The target is the ribonuclease P protein component from a Marinimicrobia bacterium.

Target sequence: MKASKSLYFRDLSFKYSKSSRPEMGLIVSKKYGNAVQRNLFKRRCRSIFKSIIVDRAIGCALVVRPKKRGVTYISIKESFNSIYDKLSN

Starting antibody Fv, each chain numbered sequentially: VH: QVQLQQSGAEVKKPGSSVKVSCKASGGSSDFYPISWVRQAPGQGLEWMGGIFLIDGTTNYAQKFQGRVTITADESTSTAYMELSSLRSEDTAVYYCAQGNLFNWALDYWGKGTLVTVSS VL: SYVLTQPPSASGTPGQRVAISCSGSNSNSDATPIHWYQQLPGAAPKLLIYSYTKRASGVPDRFSGSNSGTSASLAISRLQSEDEADYYCAAWDDADLTHVFGGGTKVTVL

Predicted complex (target, then binder):
């Protein structure tokens, strides 16, 4: 029962733990936006997670929450790049 | 790998409350959420609510909103489900189950806690 | 709101193939793919199939899952007496942050 870590970036909150396989949970409440807006955010996170974490075989489990409405694709990508740098070092 | 150990059976009177515990052990068990699922005799599975251990966030099924409280003690890796204002129809086996965050399947289940509500 | 519907029962003789359907009340784009749980008499449920088609660890390959769109099917080939159990389909509703179970299907081996 172990150590999970919290990492906070401008627009996203991450919690993470070591894992033998890359996994991600997305927690996007209805306060973020309507169904279209929530699904767009989720699809972008999944795509970016695949390219930055999964395809690079980083062994982690993540919980990701948006900290505000209207989080942009670029902000998501920059946040995941920062997570990658933190986890790969 | 993960084991979920639940507290023992309870007999309760109508109007009282019950608090069932679920201690997780093995692996990274503190990271993943715990759900509570009950099953009345001869009936199907009924999700009551859950807690995301990582940050303490809870969600409850509408049917139980106001009567169920789910909490966790991170230091002991234990989740609790408290059901108040018990009625005879609350007689059921109460399971805890640990889900993952990626496909949300309930990977591990406790053995269940029988709660009997009778006068 | 999101509801999963299963037949209440299914049956077969040893060696047959039995299939159980599970359909959503639909168009819930926030629901996960369907998972299946087996509950043997007197036991806790256990994960059998996840994400429509993937077998959980230790599950024999005579259990298989499939889907057509968001409708799912669990098939048990080479039916054995120990397969007599209740089977539940389930999904996570990502909009309401809730788990949803079907009503269950009792499989009887004749």
């Amino acid at each position: 029962m172990k150590a999970s870590k919290s990492l906070y970036f401008r627009d996203l909150s991450f919690k993470y733990s070591k894992s033998s396989r890359p996994e991600m949970g997305l927690i996007v409440s209805k306060k973020y936006g309507n169904a279209v807006q929530r699904n767009l955010f989720k699809r972008r996170c999944r795509s970016i997670f695949k390219s930055i974490i999964v395809d690079r075989a980083i062994g982690c489990a993540l919980v990701v929450r948006p900290k505000k409405r209207g989080v942009t694709y670029i902000s998501i990508k920059e946040s995941f790049n920062s997570i990658y740098d933190k986890l790969s070092n | 790998q993960v084991q979920l150990q639940q507290s023992g059976a309870e007999v309760k009177k109508p109007g009282s409350s019950v608090k069932v515990s679920c201690k997780a052990s093995g692996g990274s068990s503190d990271f993943y959420p715990i759900s509570w699922v009950r099953q009345a005799p001869g009936q199907g599975l009924e999700w009551m609510g859950g807690i995301f251990l990582i940050d303490g966030t809870t969600n409850y099924a509408q049917k139980f909103q106001g009567r169920v409280t789910i909490t966790a003690d991170e230091s002991t890796s234990t989740a609790y489900m408290e059901l108040s204002s018990l009625r005879s129809e609350d007689t059921a086996v109460y399971y805890c189950a640990q889900g993952n965050l990626f496909n949300w399947a309930l990977d591990y289940w406790g053995k269940g806690t029988l709660v009997t509500v009778s006068s | 709101s999101y509801v999963l519907t299963q037949p209440p029962s299914a049956s077969g003789t040893p060696g047959q193939r039995v299939a159980i359907s599970c359909s959503g009340s639909n168009s819930n784009s926030d629901a996960t793919p369907i998972h299946w749980y087996q509950q043997l008499p007197g036991a806790a449920p256990k994960l059998l199939i996840y994400s429509y088609t993937k077998r959980a660890s230790g599950v024999p390959d005579r259990f298989s899952g499939s889907n057509s769109g968001t409708s799912a099917s669990l098939a048990i080939s080479r039916l054995q007496s120990e397969d007599e159990a209740d089977y539940y389909c389930a999904a996570w509703d990502d909009a309401d942050l809730t788990h949803v179970f079907g009503g269950g299907t009792k499989v009887t081996v004749l």

Everything said here about structures and binding comes from computational prediction, not measurement.

## Step 1: light 96

Light Asp96Glu lengthens a CDR-L3 residue that forms a salt bridge with target Lys30. Predicted affinity is essentially unchanged, so the baseline keeps Asp96. Glutamate makes the same bridge, suggesting that either acid can reach the flexible lysine.

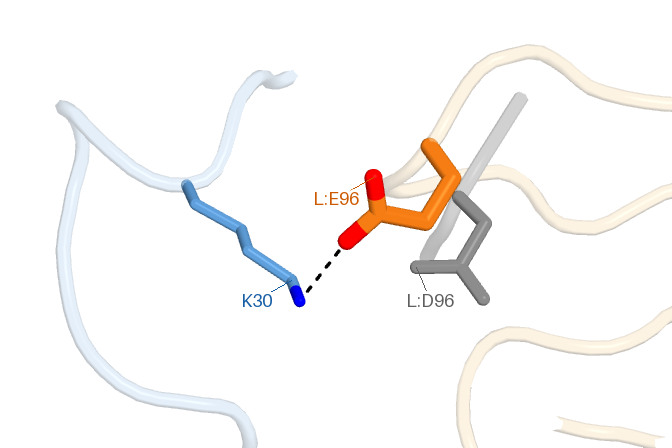
Light Asp96Glu is shown beside target Lys30, with the old side chain gray, the new one orange and the target blue. The close-ups each come from a single predicted structure, whose polar contacts are dashed; only those that persist from model to model count as bonds in the text.

## Step 2: heavy 54

Heavy Ile54Phe replaces a CDR-H2 residue resting against target Lys15 and Val63. The variant is predicted to bind better and becomes the baseline. Phenylalanine keeps the same partners, and its broad ring probably covers the valine and the lysine's hydrocarbon stem more fully.

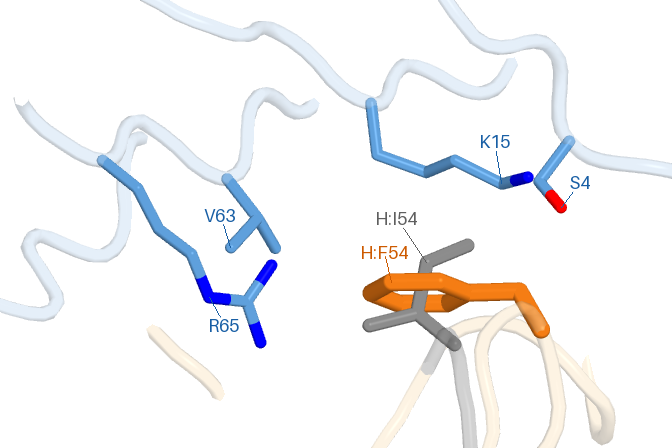
Heavy Ile54Phe is shown with target Ser4, Lys15, Val63 and Arg65.

## Step 3: heavy 31, 54 and 57

The replacements are heavy Phe31Tyr/Phe54Tyr/Thr57Leu. In CDR-H1, Phe31 nestles among target Ser4, Lys15, Tyr16, Ser17, Ala61, Leu62 and Val63. Heavy Phe54 lies on target Lys15 and Val63, while heavy Thr57 grazes target Arg65.

Predicted affinity is far lower, and the baseline stands. No reliable binding arrangement emerges. Burying new hydroxyl groups may be costly, but no single replacement can be blamed.

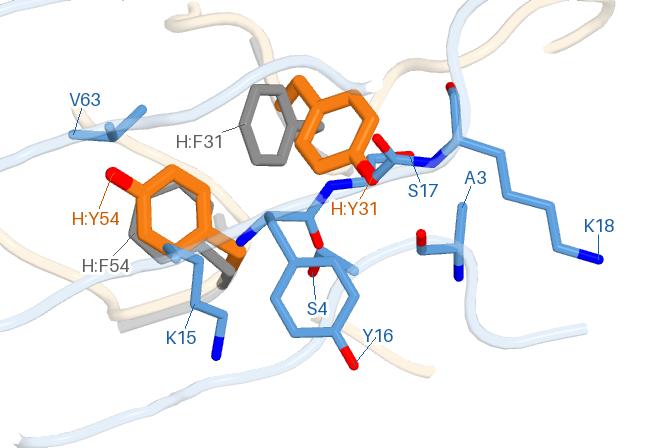
Heavy Phe31Tyr/Phe54Tyr is overlaid on the earlier pose, near target Ser4, Lys15, Tyr16, Ser17 and Val63.

## Step 4: light 52

Light Tyr52Asn changes a CDR-L2 residue with no consistent target contact. It comes out ahead in the prediction and is carried forward.

Asparagine also stays clear of the target. Elsewhere, light Asp94 takes over from light Asp30 in pairing with target Arg38, and light Ala95 gains a backbone hydrogen bond with target Lys30. Any effect seems indirect, and the contacts do not establish its cause.

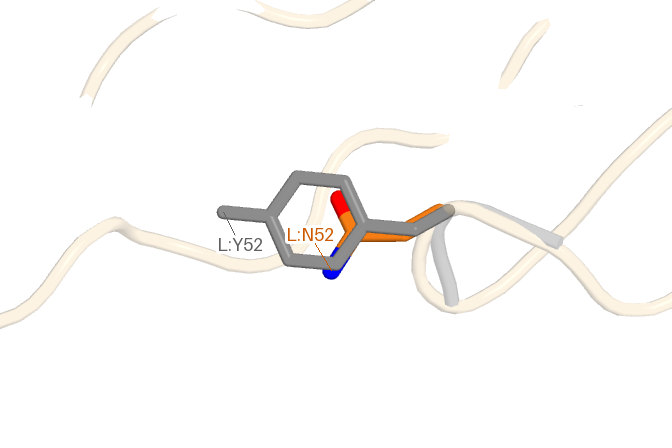
Light Tyr52Asn is shown with the old binder overlaid on the new pose and no target residue near enough to draw.

## Step 5: heavy 30, light 30 and 94

Heavy Asp30Arg accompanies light Asp30Arg/Asp94Glu. Heavy Asp30 touches target Lys2 and hydrogen-bonds to its backbone, light Asp30 brushes target Asn39, and light Asp94 forms salt bridges with target Arg38 and Lys42.

This combination is expected to be a weaker binder and is dropped. The arginines make little or no contact, and light Glu94 merely rests against target Lys42. Added positive charge plausibly suits this basic surface poorly, though the individual effects are unresolved.

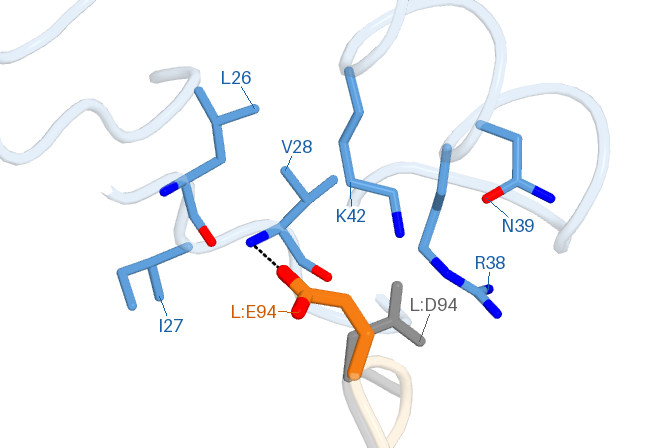
Light Asp94Glu is shown near target Val28, Arg38, Asn39 and Lys42.

## Step 6: heavy 52

Heavy Phe52Val shrinks a CDR-H2 side chain lying against target Ile27. It is predicted to impair binding greatly, so Phe52 stays. Valine makes no lasting contact, and heavy Tyr32 loses its hydrogen bond to target Glu23. In these surroundings, valine may be too short to support the hydrophobic packing.

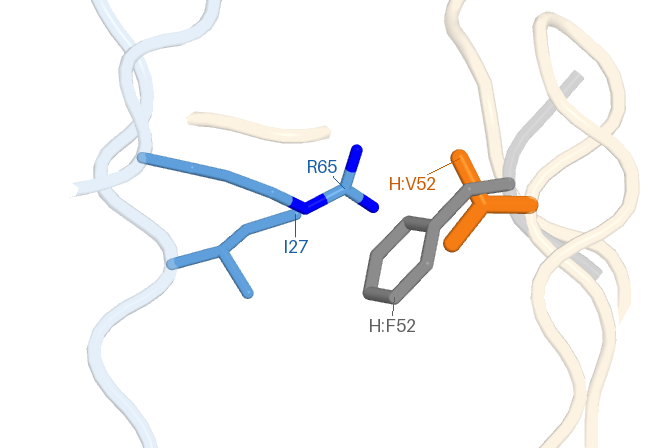
Heavy Phe52Val is shown with target Ile27 and Arg65.

## Step 7: heavy 55

Heavy Asp55Ser removes a CDR-H2 acid that touches target Lys15 and forms a salt bridge with target Arg65. The variant falls far behind in the prediction and is set aside. Its placement on the target is uncertain, but a neutral serine presumably cannot replace a negative charge beside these basic residues.

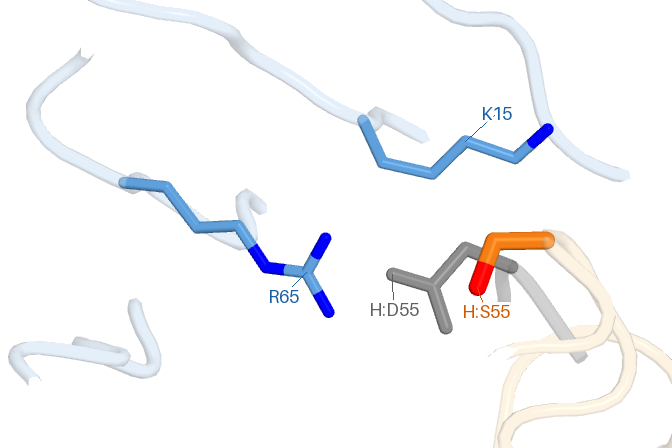
Heavy Asp55Ser is shown with target Lys15 and Arg65.

## Step 8: heavy 102

Heavy Phe102Ile alters a CDR-H3 residue that only skims target Glu23 and Met24. Predicted affinity hardly moves, and Phe102 is retained. Isoleucine settles against target Glu23, so this light contact apparently does not require a ring.

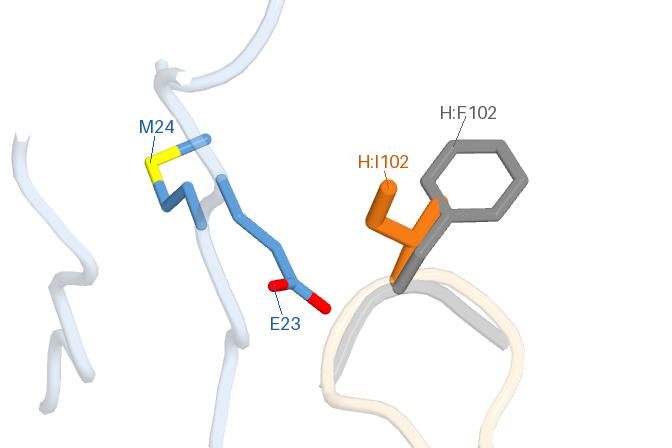
Heavy Phe102Ile is shown with target Glu23 and Met24.

## Step 9: heavy 57

Heavy Thr57Asn replaces a CDR-H2 residue that hydrogen-bonds to target Arg65 in the current baseline. The variant is predicted to bind about as well, leaving the baseline unchanged. Asparagine only brushes the arginine, which suggests the hydrogen bond contributes little.

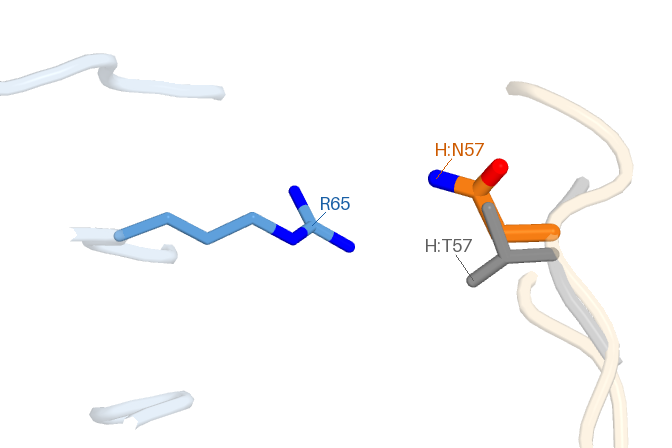
Heavy Thr57Asn is shown beside target Arg65.

## Step 10: heavy 28, 52 and 104

Heavy Ser28Ile/Phe52Ile/Trp104Phe spans all three heavy CDRs. Ser28 has no regular target partner, Phe52 contacts target Ile27, and Trp104 covers target Gly25 and Ile27. Predicted affinity is much higher, and all three replacements enter the baseline.

Heavy Ile28 remains out of contact, while heavy Ile52 and Phe104 only graze the region around target Ile27. The antibody shifts: heavy Ser29 meets target Met1, and heavy Asp30 gains a hydrogen bond to target Ser4 and a salt bridge with target Lys15. Heavy Tyr32 and Leu101 let go of target Glu23.

Smaller side chains may allow a better overall seating, although no replacement can be credited alone. Compared with step 6, this suggests that the cost of shrinking heavy 52 depends on the substitute or its neighbors.

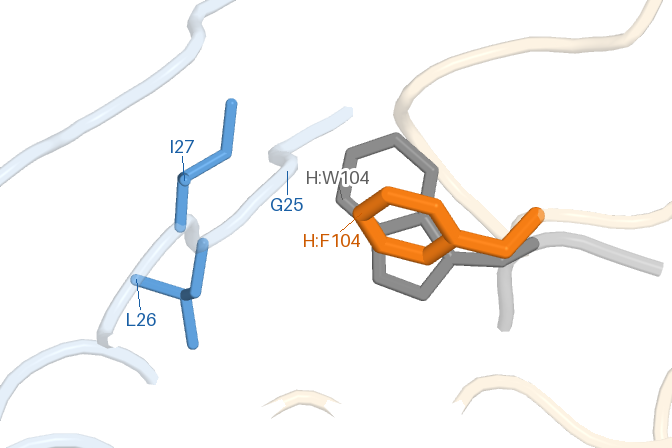
Heavy Trp104Phe is shown with target Gly25, Leu26 and Ile27.

## Step 11: heavy 30

Heavy Asp30Tyr replaces the CDR-H1 acid now bonded to target Ser4 and Lys15. It is predicted to improve binding and is kept. Tyrosine gives up those polar bonds and lies against target Lys15 and Val63. Covering this nonpolar patch probably outweighs a salt bridge that must compete with water.

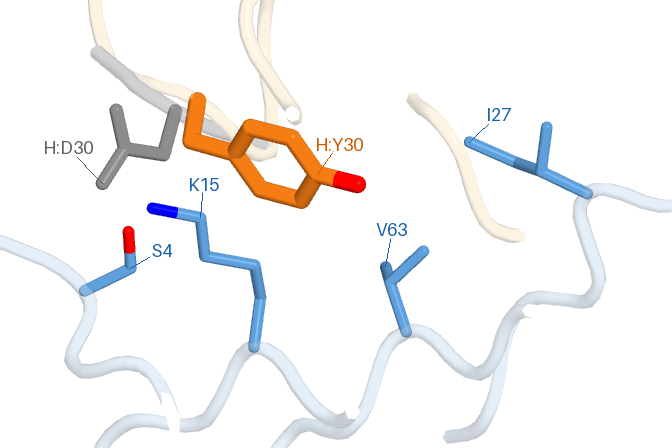
Heavy Asp30Tyr is shown with target Ser4, Lys15, Ile27 and Val63.

## Step 12: heavy 29 and 30, light 94

Heavy Ser29Thr/Tyr30Trp is combined with light Asp94Glu. Heavy Ser29 touches target Met1, heavy Tyr30 covers target Lys15 and Val63, and light Asp94 pairs with target Arg38 and Lys42. The result is predicted to bind worse, so the baseline holds.

Light Glu94 preserves the bridges and adds contact with target Val28. However, heavy Thr29 only brushes target Lys2, and heavy Trp30 keeps target Lys15 but loses Val63. Poorer CDR-H1 packing is a possible, unisolated cause.

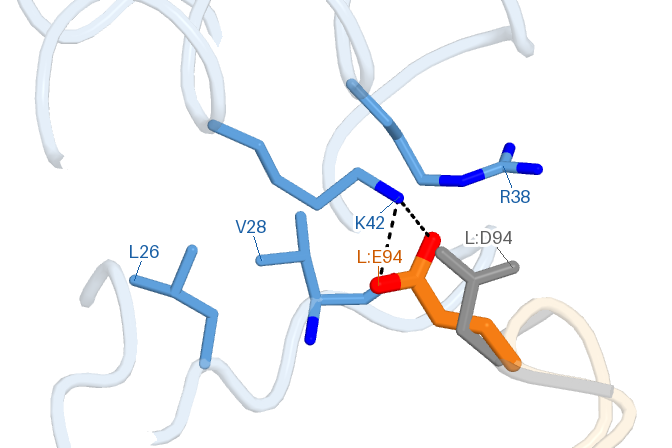
Light Asp94Glu is shown with target Leu26, Val28, Arg38 and Lys42.

## Step 13: heavy 101

Heavy Leu101Phe enlarges a CDR-H3 residue seated on target Val63. The variant is expected to be a much weaker binder and is discarded. The ring reaches target Ile27 as well as Val63, but heavy Tyr30 loses target Val63 and light Asp94 loses its bridge to target Arg38. The extra bulk probably displaces useful contacts.

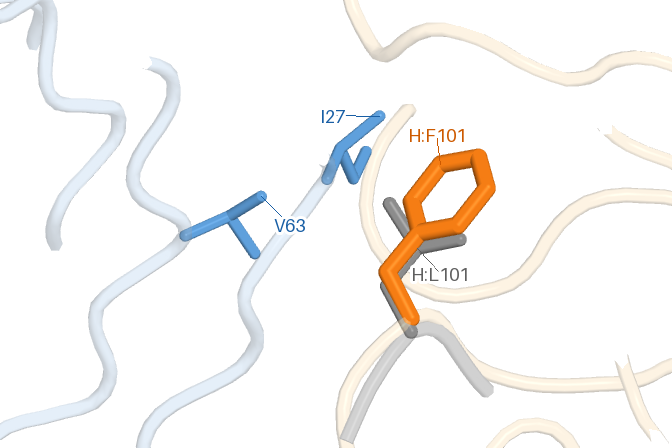
Heavy Leu101Phe is shown with target Ile27 and Val63.

## Step 14: heavy 54

Heavy Phe54Trp expands a ring that now contacts target Ser13, Lys15, Val63 and Arg65. It comes out roughly level in the prediction, and Phe54 remains. Tryptophan keeps those partners and adds target Phe14, suggesting that there is room here but phenylalanine already covers the useful surface.

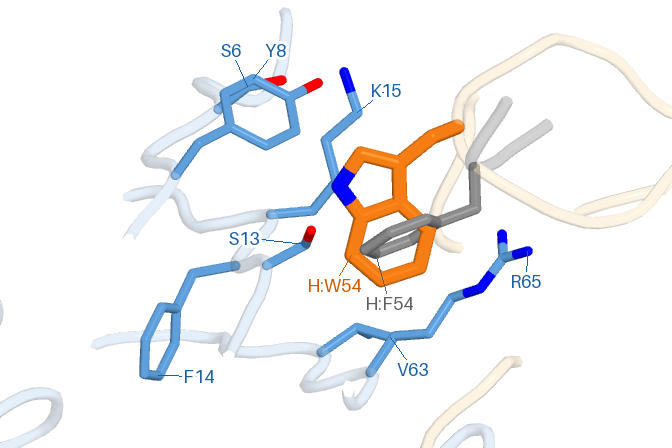
Heavy Phe54Trp is shown with target Ser13, Phe14, Lys15, Val63 and Arg65.

## Step 15: heavy 30 and 102, light 28

Heavy Tyr30Ile/Phe102Gly comes with light Asn28Asp. Heavy Tyr30 rests on target Lys15 and Val63, heavy Phe102 now lies against target Glu23, Met24 and Ala61, and light Asn28 grazes target Ala35. Predicted affinity is much lower, and the variant is not kept.

The pose moves, leaving heavy Ile30 without steady contact and heavy Gly102 skimming target Met24 and Gly25. Light Asp28 gains a salt bridge with target Lys30, while light Asp94 loses target Arg38. The lost aromatic packing may outweigh the new bridge, but the effects cannot be separated.

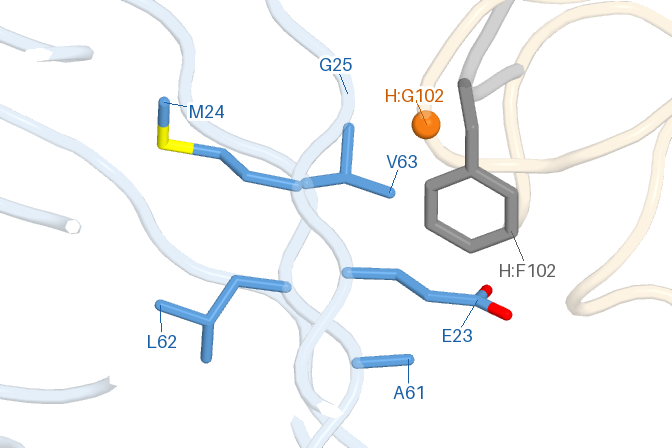
Heavy Phe102Gly is shown near target Glu23, Met24, Gly25 and Ala61.

## What the target wants

The best design is the step 11 baseline, carrying heavy Ser28Ile/Asp30Tyr/Phe52Ile/Ile54Phe/Trp104Phe and light Tyr52Asn. It is predicted to bind far better than the start, with a confidently modelled interface.

Final sequence: VH: QVQLQQSGAEVKKPGSSVKVSCKASGGISYFYPISWVRQAPGQGLEWMGGIILFDGTTNYAQKFQGRVTITADESTSTAYMELSSLRSEDTAVYYCAQGNLFNFALDYWGKGTLVTVSS VL: SYVLTQPPSASGTPGQRVAISCSGSNSNSDATPIHWYQQLPGAAPKLLIYSNTKRASGVPDRFSGSNSGTSASLAISRLQSEDEADYYCAAWDDADLTHVFGGGTKVTVL

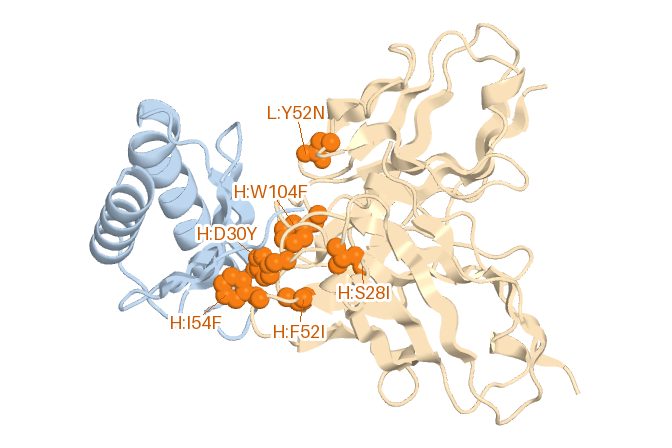
The final complex shows the target in pale blue, the antibody in pale orange and the changed side chains as orange spheres.

The predictions favor nonpolar coverage of the target's strands around Lys15 and Val63, supplied by heavy Tyr30, Phe31 and Phe54, with heavy Leu101 also on that valine. Heavy 54 accommodates tryptophan equally well. Heavy 102, near target Glu23, accepts phenylalanine or, in the earlier pose, isoleucine.

They also favor acids facing the basic helix and loop: light Asp94 toward target Arg38 and Lys42, and either acid at light 96 toward target Lys30. Heavy Asp55 is worth preserving, although it is not among the final design's main contacts.

The predictions disfavor phenylalanine at heavy 101, serine at heavy 55 and valine alone at heavy 52. Added arginines, tyrosines at heavy 31 and 54, and loss of the rings at heavy 30 and 102 warrant caution, on evidence from combined replacements only. Overall, they favor side chains that fit together over those that simply touch more of the target.